# Mutational analysis of an antibody Fv against a Fishburnevirus DUF4926 protein

The target was a DUF4926 domain-containing protein from Fishburnevirus. Its site spanned strands and loops in which acidic side chains were interspersed with hydrophobic ones.

Target sequence: MGNPPAEEPERLNPMTFNVNDRVTTGPGGLVGTVVELFDDDPDYVLVEWDHEELGPQEDEVEVAELQLVED

Starting Fv: VH: QVHLVQSGSELKKPGASVKVSCKASGYGFTLKAMKWVRQAPGQGLEWMGWIFSKGGSAAYAQGFTGRFVFSLDTSVDTAFLEISSLKTEDTGIYYCATPVWEPDEDDPDTLKLLEVWGRGTLVTVSS VL: QSVLTQPPSASGTPGQSVNISCSGSSSRIMRLPIYWYQQLPGTAPKLLIYRNNQRPSGVPDRFSGSKSDTSASLAISGLRSEDEADYYCATLLILELIELFGGGTKLTVL

The two are predicted to dock like this:
């Protein structure tokens, strides 16, 4: 599925992310920071997770899996 | 400095069990995660899984979801690998390793990864 | 075919440079950070490179890493006889908690 319609609530995330955005996989999930965007594959971003046990860890994550962290 | 000290070599017969220990020590260090890696004779590195301090949770590689059990005793910063119903193909060196993040000498506001490994425990299974 | 593929061997002479490649099975795999390990004969692996091109403390800068869209490379300049070892690339899938090792490359220094 390409970009979902803006009115599709199941996505639970913005259509795009920016470097330094704080993101999460959802309640109780991992929290991290977007560190790289992929111009040739905008459905994915590189995230540095604040992993409690492993320390800071980079991972390639589908944007559909991510939500912005709210204040 | 963080060190991992593994238990000594084991010689076992098929069908027996073995429990390998990996003790972490270092001033100010608390063991939070340990990975296990197997190396059969003459072969490459094979990731077996992780054990985490939180809730004793573990992740096992495919092929290690049965007879292999990880555990962690946080009171003594020691991880364990237990292998039951040993087979001759279990023969190999079993390594433990943990990530350690430390300040960069050239830029103390950033962290550098040091991964600390034990020396390995040779398990030989032979009839 | 493994997810990370390395040549089984490489060789060079003292003072030369050598490159060891690591190819992922997909473009998604190649976007993940690549790690390199050195395993000297009879010893435990040692982390040599993390996050494609970062060195832990104590690893000399004649070891360097790079990555393109299709492969990662470990470069060893000023080759020395003590660099004769097995070299493994690896990556870590954090959400899945899976670590993947390449098959390893035996480096011979002639």
């Amino acid at each position: 599925m390409g970009n979902p319609p803006a009115e599709e609530p199941e996505r639970l995330n913005p259509m795009t992310f920016n470097v330094n955005d704080r993101v999460t996989t959802g309640p109780g999930g991992l929290v991290g920071t977007v560190v790289e965007l992929f111009d040739d594959d905008p459905d994915y971003v590189l995230v540095e997770w604040d992993h409690e046990e492993l320390g800071p860890q980079e991972d390639e994550v589908e944007v559909a899996e991510l939500q912005l962290v709210e204040d | 400095q963080v060190h991992l000290v593994q238990s000594g070599s084991e010689l076992k017969k098929p069908g027996a069990s073995v429990k390998v220990s990996c003790k972490a020590s270092g001033y100010g260090f608390t063991l939070k995660a340990m990975k296990w890696v197997r190396q059969a004779p003459g072969q490459g590195l094979e990731w077996m899984g992780w054990i985490f301090s939180k809730g004793g949770s573990a992740a096992y590689a495919q092929g290690f979801t049965g007879r292999f059990v990880f555990s962690l005793d946080t009171s003594v910063d020691t991880a364990f690998l237990e292998i039951s119903s040993l087979k001759t193909e279990d023969t190999g060196i079993y390594y433990c390793a943990t990530p350690v993040w430390e300040p960069d000498e050239d830029d103390p506001d950033t962290l550098k990864l040091l991964e600390v490994w034990g020396r390995g425990t040779l398990v030989t299974v032979s009839s | 075919q493994s997810v990370l593929t390395q040549p089984p061997s490489a060789s060079g002479t003292p003072g030369q440079s050598v490159n060891i490649s690591c190819s992922g099975s997909s473009s998604r795999i190649m976007r993940l950070p690549i790690y390199w390990y050195q395993q000297l004969p009879g010893t435990a692996p040692k982390l040599l490179i993390y996050r494609n091109n970062q060195r832990p403390s104590g690893v000399p800068d004649r070891f360097s890493g790079s990555k393109s869209d299709t492969s990662a490379s470990l470069a060893i300049s000023g080759l020395r006889s003590e660099d004769e070892a097995d070299y493994y690339c690896a990556t870590l899938l954090i959400l899945e908690l899976i670590e993947l090792f390449g098959g390893g490359t035996k480096l011979t220094v002639l």

All structures and changes in binding were computed, not measured. Binder residues carry the prefix H: (heavy chain) or L: (light chain), and target residues have none. Numbering is sequential along each chain. Each design was compared with the best one so far, termed the parent sequence, and mutations were carried forward only where stated.

## 1. H:W50R + L:I94V

In the H:W50R + L:I94V variant, the predicted interaction with the target was weakened. H:Trp50 in CDR-H2 had packed against Leu54, whereas arginine found no stable partner, and H:Lys54 lost its backbone hydrogen bond to Glu53. In CDR-L3, L:Val94 retained the isoleucine's contacts with Trp49, Gln57 and Asp59, and L:Leu92 gained packing against Gln57. The contacts pointed to the lost tryptophan, although neither mutation was tested alone.

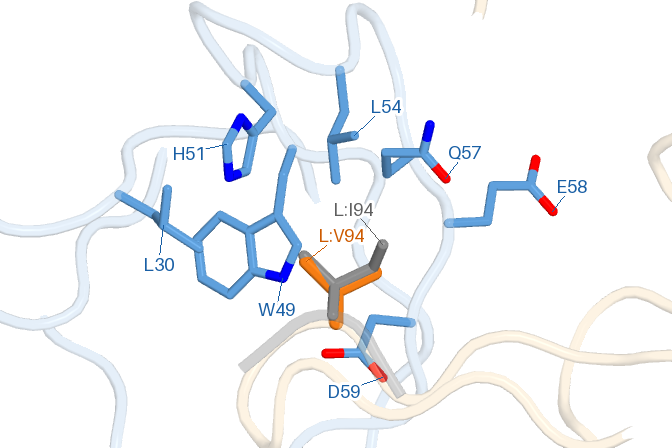
L:I94V is shown with the old side chain in gray, the new one in orange, and target residues including Trp49, Gln57 and Asp59 in blue. Dashes in these pictures mark polar contacts in a single prediction; the text follows the consensus of the predictions, so the two can differ.

## 2. H:A33G + H:F52N

H:A33G + H:F52N made the Fv bind far worse in the prediction. H:Ala33 in CDR-H1 had contacted Glu53, and H:Phe52 in CDR-H2 had covered Glu53 and Leu54. The variant could not be placed reliably on the target, possibly because both mutations removed nonpolar surface facing the same loop.

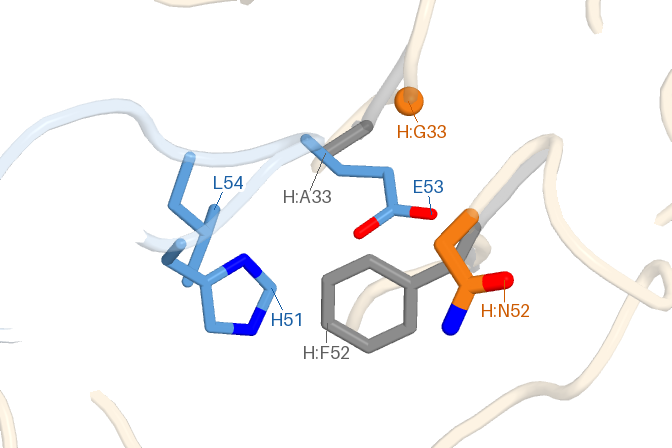
H:A33G + H:F52N is shown with His51, Glu53 and Leu54.

## 3. H:T110K

With H:T110K included, the Fv was expected to track the parent sequence closely. Neither threonine nor lysine at this CDR-H3 position made a lasting target contact. An added positive charge apparently offered little without a partner, even against an acidic target.

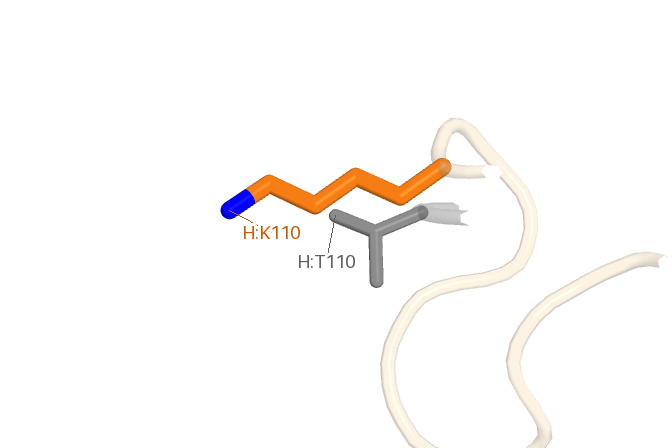
H:T110K is shown with no target residue near enough to draw.

## 4. L:L92V

Relative to the parent sequence, L:L92V was predicted to bind about equally well. L:Leu92 in CDR-L3 had only grazed Gln57, Glu58 and Asp59, and valine still brushed the latter two. Shortening the side chain probably sacrificed little packing.

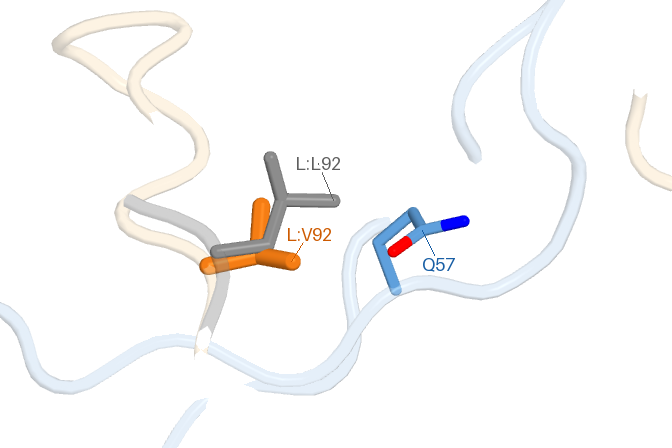
L:L92V is shown beside Gln57.

## 5. L:I94Y

The computed effect of L:I94Y was to weaken binding greatly. Isoleucine had fitted against Trp49, Gln57 and Asp59 on the target's strands, but tyrosine yielded no dependable model of the complex. Its rigid ring may have been too large for that space.

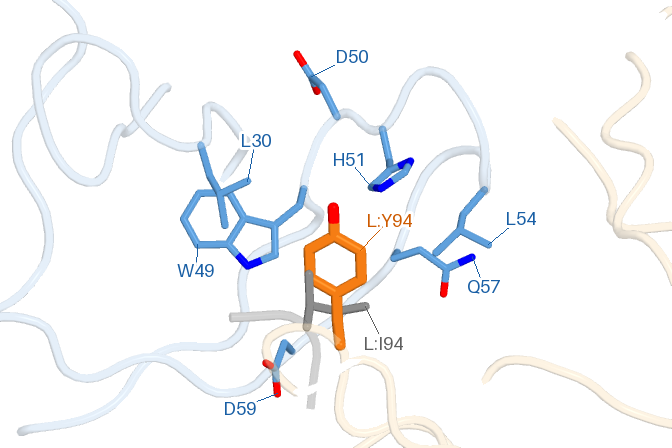
L:I94Y is shown among residues including Trp49, His51, Gln57 and Asp59.

## 6. H:K54N + L:I94W

In the H:K54N + L:I94W variant, the modelled interaction was much weaker, and the binding orientation was uncertain. H:Lys54 in CDR-H2 had formed a backbone hydrogen bond to Glu53 and a salt bridge with Glu52, a charge pairing unavailable to asparagine. Tryptophan introduced a large ring where L:Ile94 had met Trp49, Gln57 and Asp59. Crowding would agree with the L:I94Y result, but either mutation could have contributed.

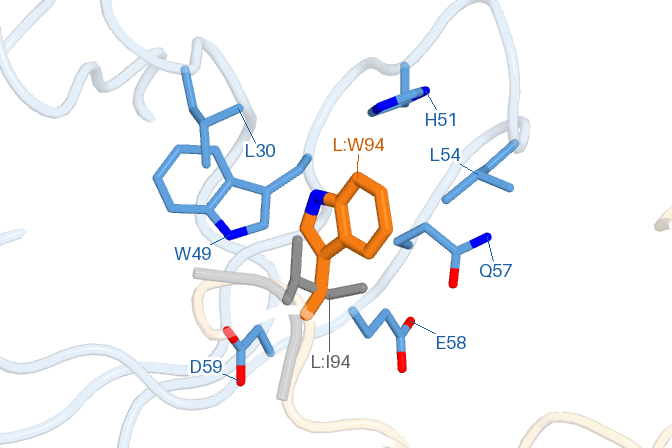
L:I94W is shown with neighbors including Trp49, His51, Gln57 and Asp59.

## 7. L:R31F + L:L95Y

L:R31F + L:L95Y made the Fv a poorer predicted binder. L:Arg31 in CDR-L1 had formed salt bridges with Asp41 and Glu60 and touched Phe38, whereas phenylalanine met only Tyr44. In CDR-L3, L:Leu95 had packed against Trp49 and Val61 and made a backbone hydrogen bond to Asp59, while tyrosine contacted Leu30 instead. Packing of L:Arg28 against Tyr44 and of L:Ile94 against Asp59 also disappeared. Lost charge pairing was a plausible cause, though it was not isolated.

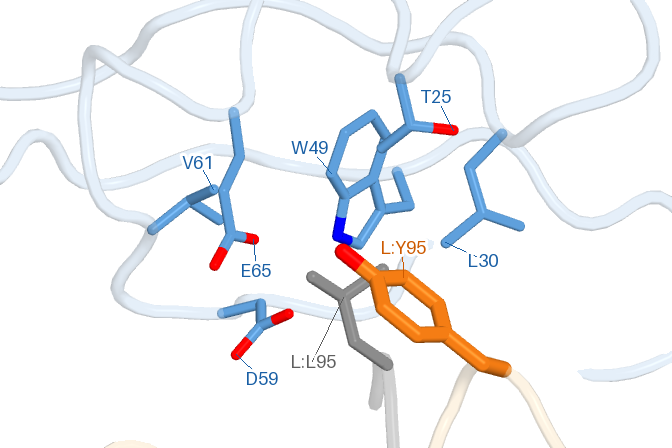
L:L95Y is shown with residues including Leu30, Trp49, Asp59 and Val61.

## 8. L:I94N

An Fv carrying L:I94N was expected to fall far short of the parent sequence. No reliable bound arrangement emerged once asparagine replaced the isoleucine lying against Trp49, Gln57 and Asp59. Because the two side chains are similar in size, the position appeared to need hydrophobicity as well as compactness.

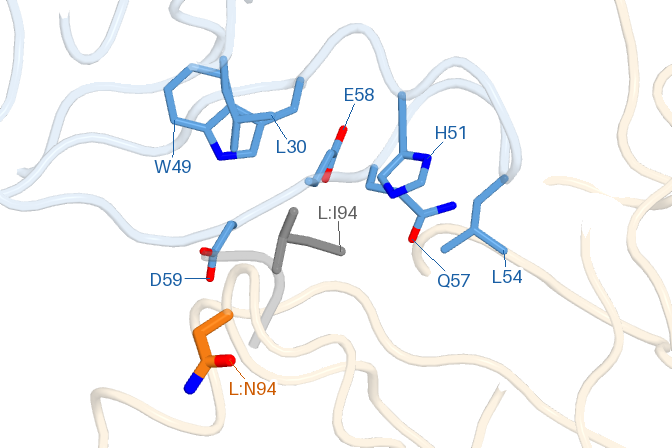
L:I94N is shown amid residues including Trp49, Gln57 and Asp59.

## 9. H:F52Q

Compared with the parent sequence, H:F52Q was predicted to bind far worse. Phenylalanine had rested on Glu53 and Leu54, and the glutamine complex was too uncertain for contacts to be assigned. A flexible amide probably could not replace the flat, nonpolar ring, consistent with the earlier design containing H:F52N.

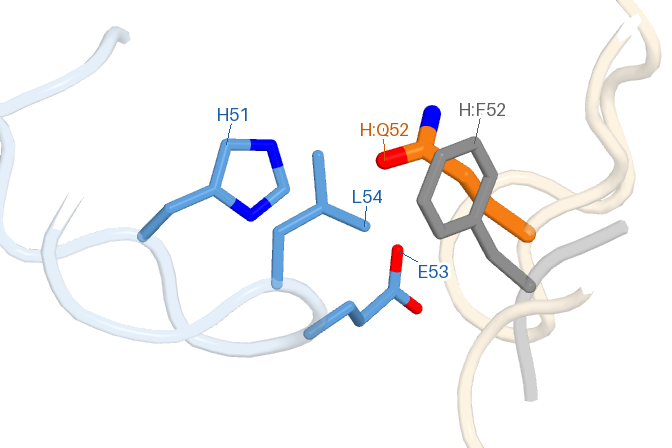
H:F52Q is shown beside His51, Glu53 and Leu54.

## 10. L:P33K

L:P33K left computed binding essentially as it was. Lysine at this CDR-L1 position packed against Glu58, as proline had, without forming a salt bridge. L:Arg28 lost its packing against Tyr44, and L:Arg31 its packing against Glu60, at no evident net cost.

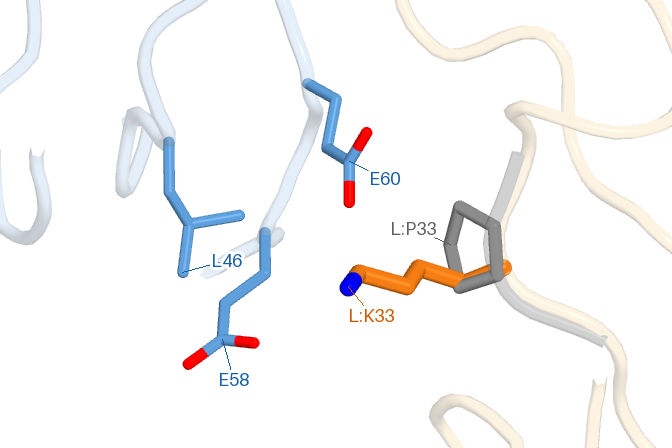
L:P33K is shown with Leu46, Glu58 and Glu60, with the parent superimposed on the new pose.

## 11. H:A33K + L:I94Y

In the H:A33K + L:I94Y variant, the predicted interaction was greatly weakened, and no trustworthy placement was found. H:Ala33 had contacted Glu53, and L:Ile94 had contacted Trp49, Gln57 and Asp59. Since L:I94Y alone had fared similarly, the lysine provided no rescue, and its own effect remained unknown.

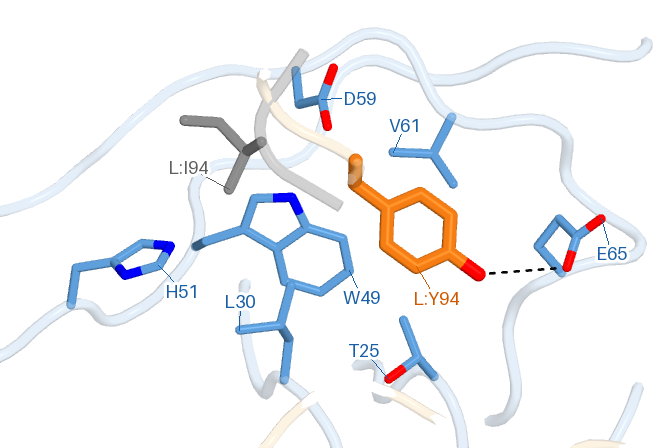
L:I94Y is shown with residues including Leu30, Trp49, His51 and Asp59.

## 12. L:R28K

L:R28K made the Fv bind better in the prediction, and this design became the parent sequence. L:Arg28 in CDR-L1 had packed against Tyr44 and formed a salt bridge with Glu60, whereas lysine held no persistent contact. These contacts did not explain the gain.

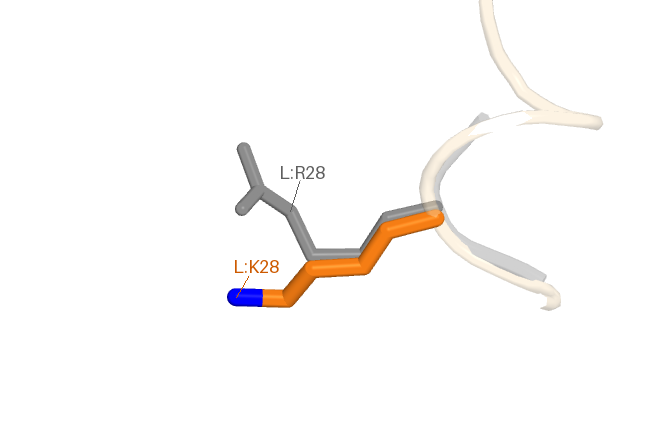
L:R28K is shown with the parent superimposed on the new pose and no target residue within drawing range.

## 13. H:L111Y + L:L95A

With H:L111Y + L:L95A included, the Fv was expected to underperform the parent sequence by a wide margin. In the new parent, H:Leu111 in CDR-H3 lay against Pro56, and L:Leu95 against Thr25 and Leu30. Tyrosine failed to maintain a target contact, and alanine only skimmed Leu30. Lost hydrophobic packing at either or both positions probably accounted for the decline.

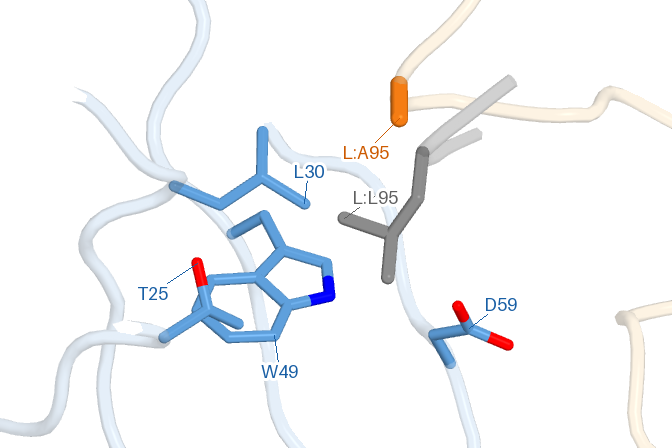
L:L95A is shown with Thr25, Leu30, Trp49 and Asp59.

## 14. L:L92F

Against the parent sequence, L:L92F was computed to bind worse. Leucine had made only marginal contact with Leu54 and Gln57, whereas phenylalanine packed against both, and L:Pro33 gained contact with Glu58. The added packing left the decline unexplained.

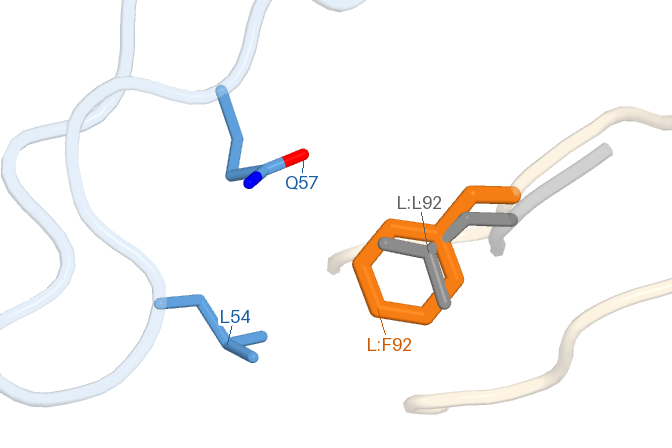
L:L92F is shown beside Leu54 and Gln57.

## 15. L:L32H + L:L92F

The predicted effect of L:L32H + L:L92F was to strengthen binding, and both mutations joined L:R28K in the parent sequence. L:Leu32 in CDR-L1 had scarcely reached Asp59, but histidine packed against it and formed a hydrogen bond. L:Phe92 again engaged Leu54 and Gln57, while H:Phe52 gained contact with His51 and L:Pro33 with Asp59.

Because L:L92F alone had been unfavorable, the histidine made the difference, probably by giving Asp59 a polar partner. Whether it needed the phenylalanine was not tested.

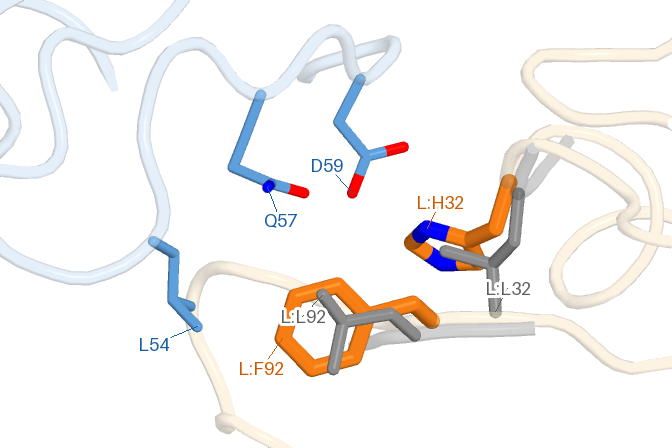
L:L32H + L:L92F is shown with Leu54, Gln57 and Asp59.

## 16. H:P99S

In the H:P99S variant, the modelled interaction was preserved. H:Pro99 in CDR-H3 had packed against Leu54, which serine touched only lightly, and H:Trp101 lost its packing against Gly55. The aromatic residues around Leu54 may have made the proline's contribution dispensable.

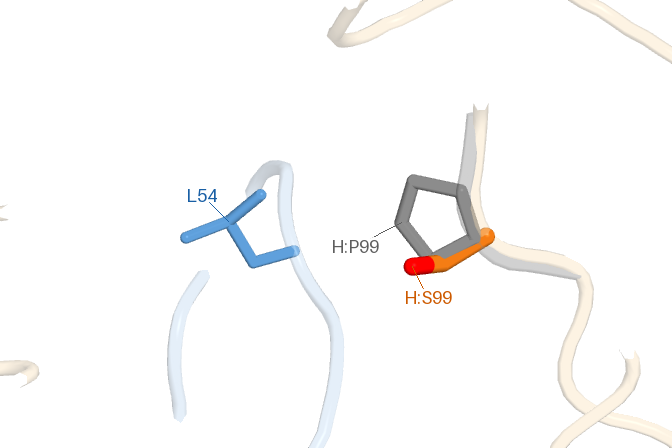
H:P99S is shown next to Leu54.

## 17. L:L95I

L:L95I made no appreciable difference to predicted binding. Leucine had contacted Thr25 and Trp49 in this parent, and isoleucine kept only Thr25. L:Ile94 gained contact with Trp49, while H:Leu111 lost its packing against Pro56. An aliphatic side chain of the same size appeared sufficient, with its neighbor perhaps compensating at Trp49.

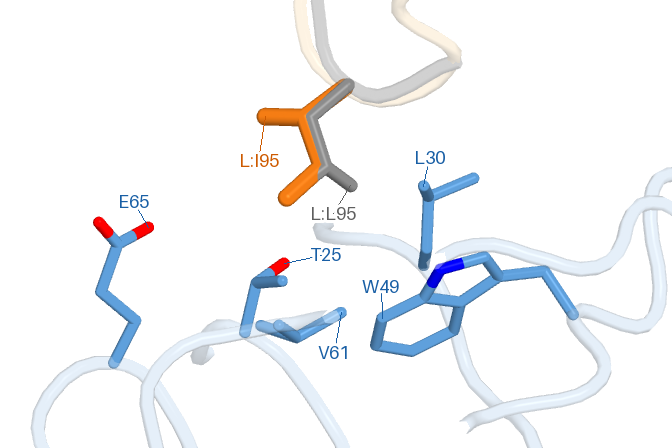
L:L95I is shown with residues including Thr25, Leu30 and Trp49.

## 18. L:H32F

An Fv carrying L:H32F was expected to underperform the parent sequence. Phenylalanine retained the packing against Asp59 but lost the hydrogen bond. This suggested that histidine's value lay in its polar ring nitrogens, which phenylalanine and the original leucine both lack.

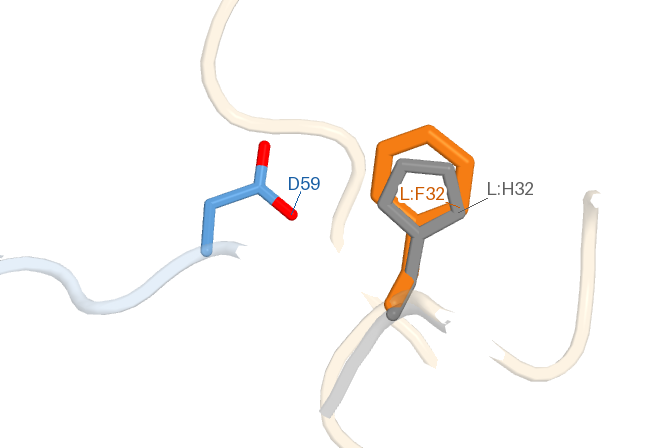
L:H32F is shown beside Asp59.

## Final design and target preferences

The best sequence was design 15, which carried L:R28K + L:L32H + L:L92F. It was predicted to bind far better than the starting Fv, and its interface was modelled with confidence.

Final Fv: VH: QVHLVQSGSELKKPGASVKVSCKASGYGFTLKAMKWVRQAPGQGLEWMGWIFSKGGSAAYAQGFTGRFVFSLDTSVDTAFLEISSLKTEDTGIYYCATPVWEPDEDDPDTLKLLEVWGRGTLVTVSS VL: QSVLTQPPSASGTPGQSVNISCSGSSSKIMRHPIYWYQQLPGTAPKLLIYRNNQRPSGVPDRFSGSKSDTSASLAISGLRSEDEADYYCATFLILELIELFGGGTKLTVL

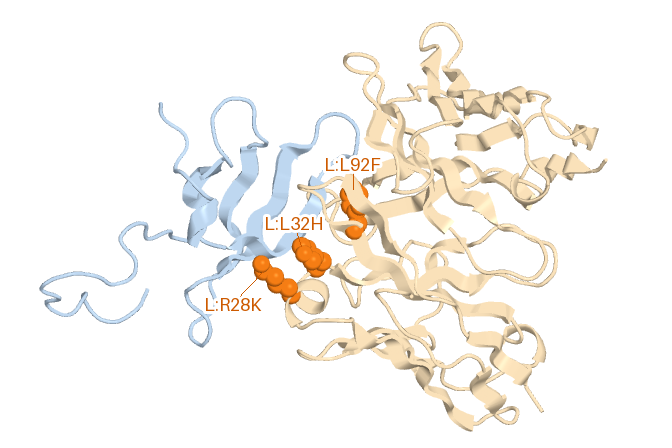
The final complex is shown with the target in pale blue, the binder in pale orange, and side chains differing from the start as orange spheres.

The predictions favored aromatic packing around the target's Glu53 and Leu54, most clearly from H:Phe52 and probably from H:Trp50. They also favored a compact hydrophobic residue at L:94, a leucine-sized aliphatic residue at L:95, and a hydrogen-bonding histidine at L:32 facing Asp59. L:Phe92 was favored only in company with that histidine, and lysine was preferred to arginine at L:28 for no evident structural reason.

In the final model, H:Lys54 paired with Glu52, L:Arg31 with Asp41 and Glu60, and L:Arg51 with Glu58. H:Trp101 hydrogen-bonded to the Leu54 backbone and, with H:Leu111, packed against Pro56. None of these binder residues was mutated alone, so their individual importance remained uncertain.

The predictions argued against a polar amide at H:52, a large aromatic or polar residue at L:94, and a ring unable to hydrogen-bond at L:32. Extra lysines at H:110 and L:33 formed no salt bridges and brought no predicted gain, suggesting that fit and specific polar partners mattered more to this acidic target than added positive charge.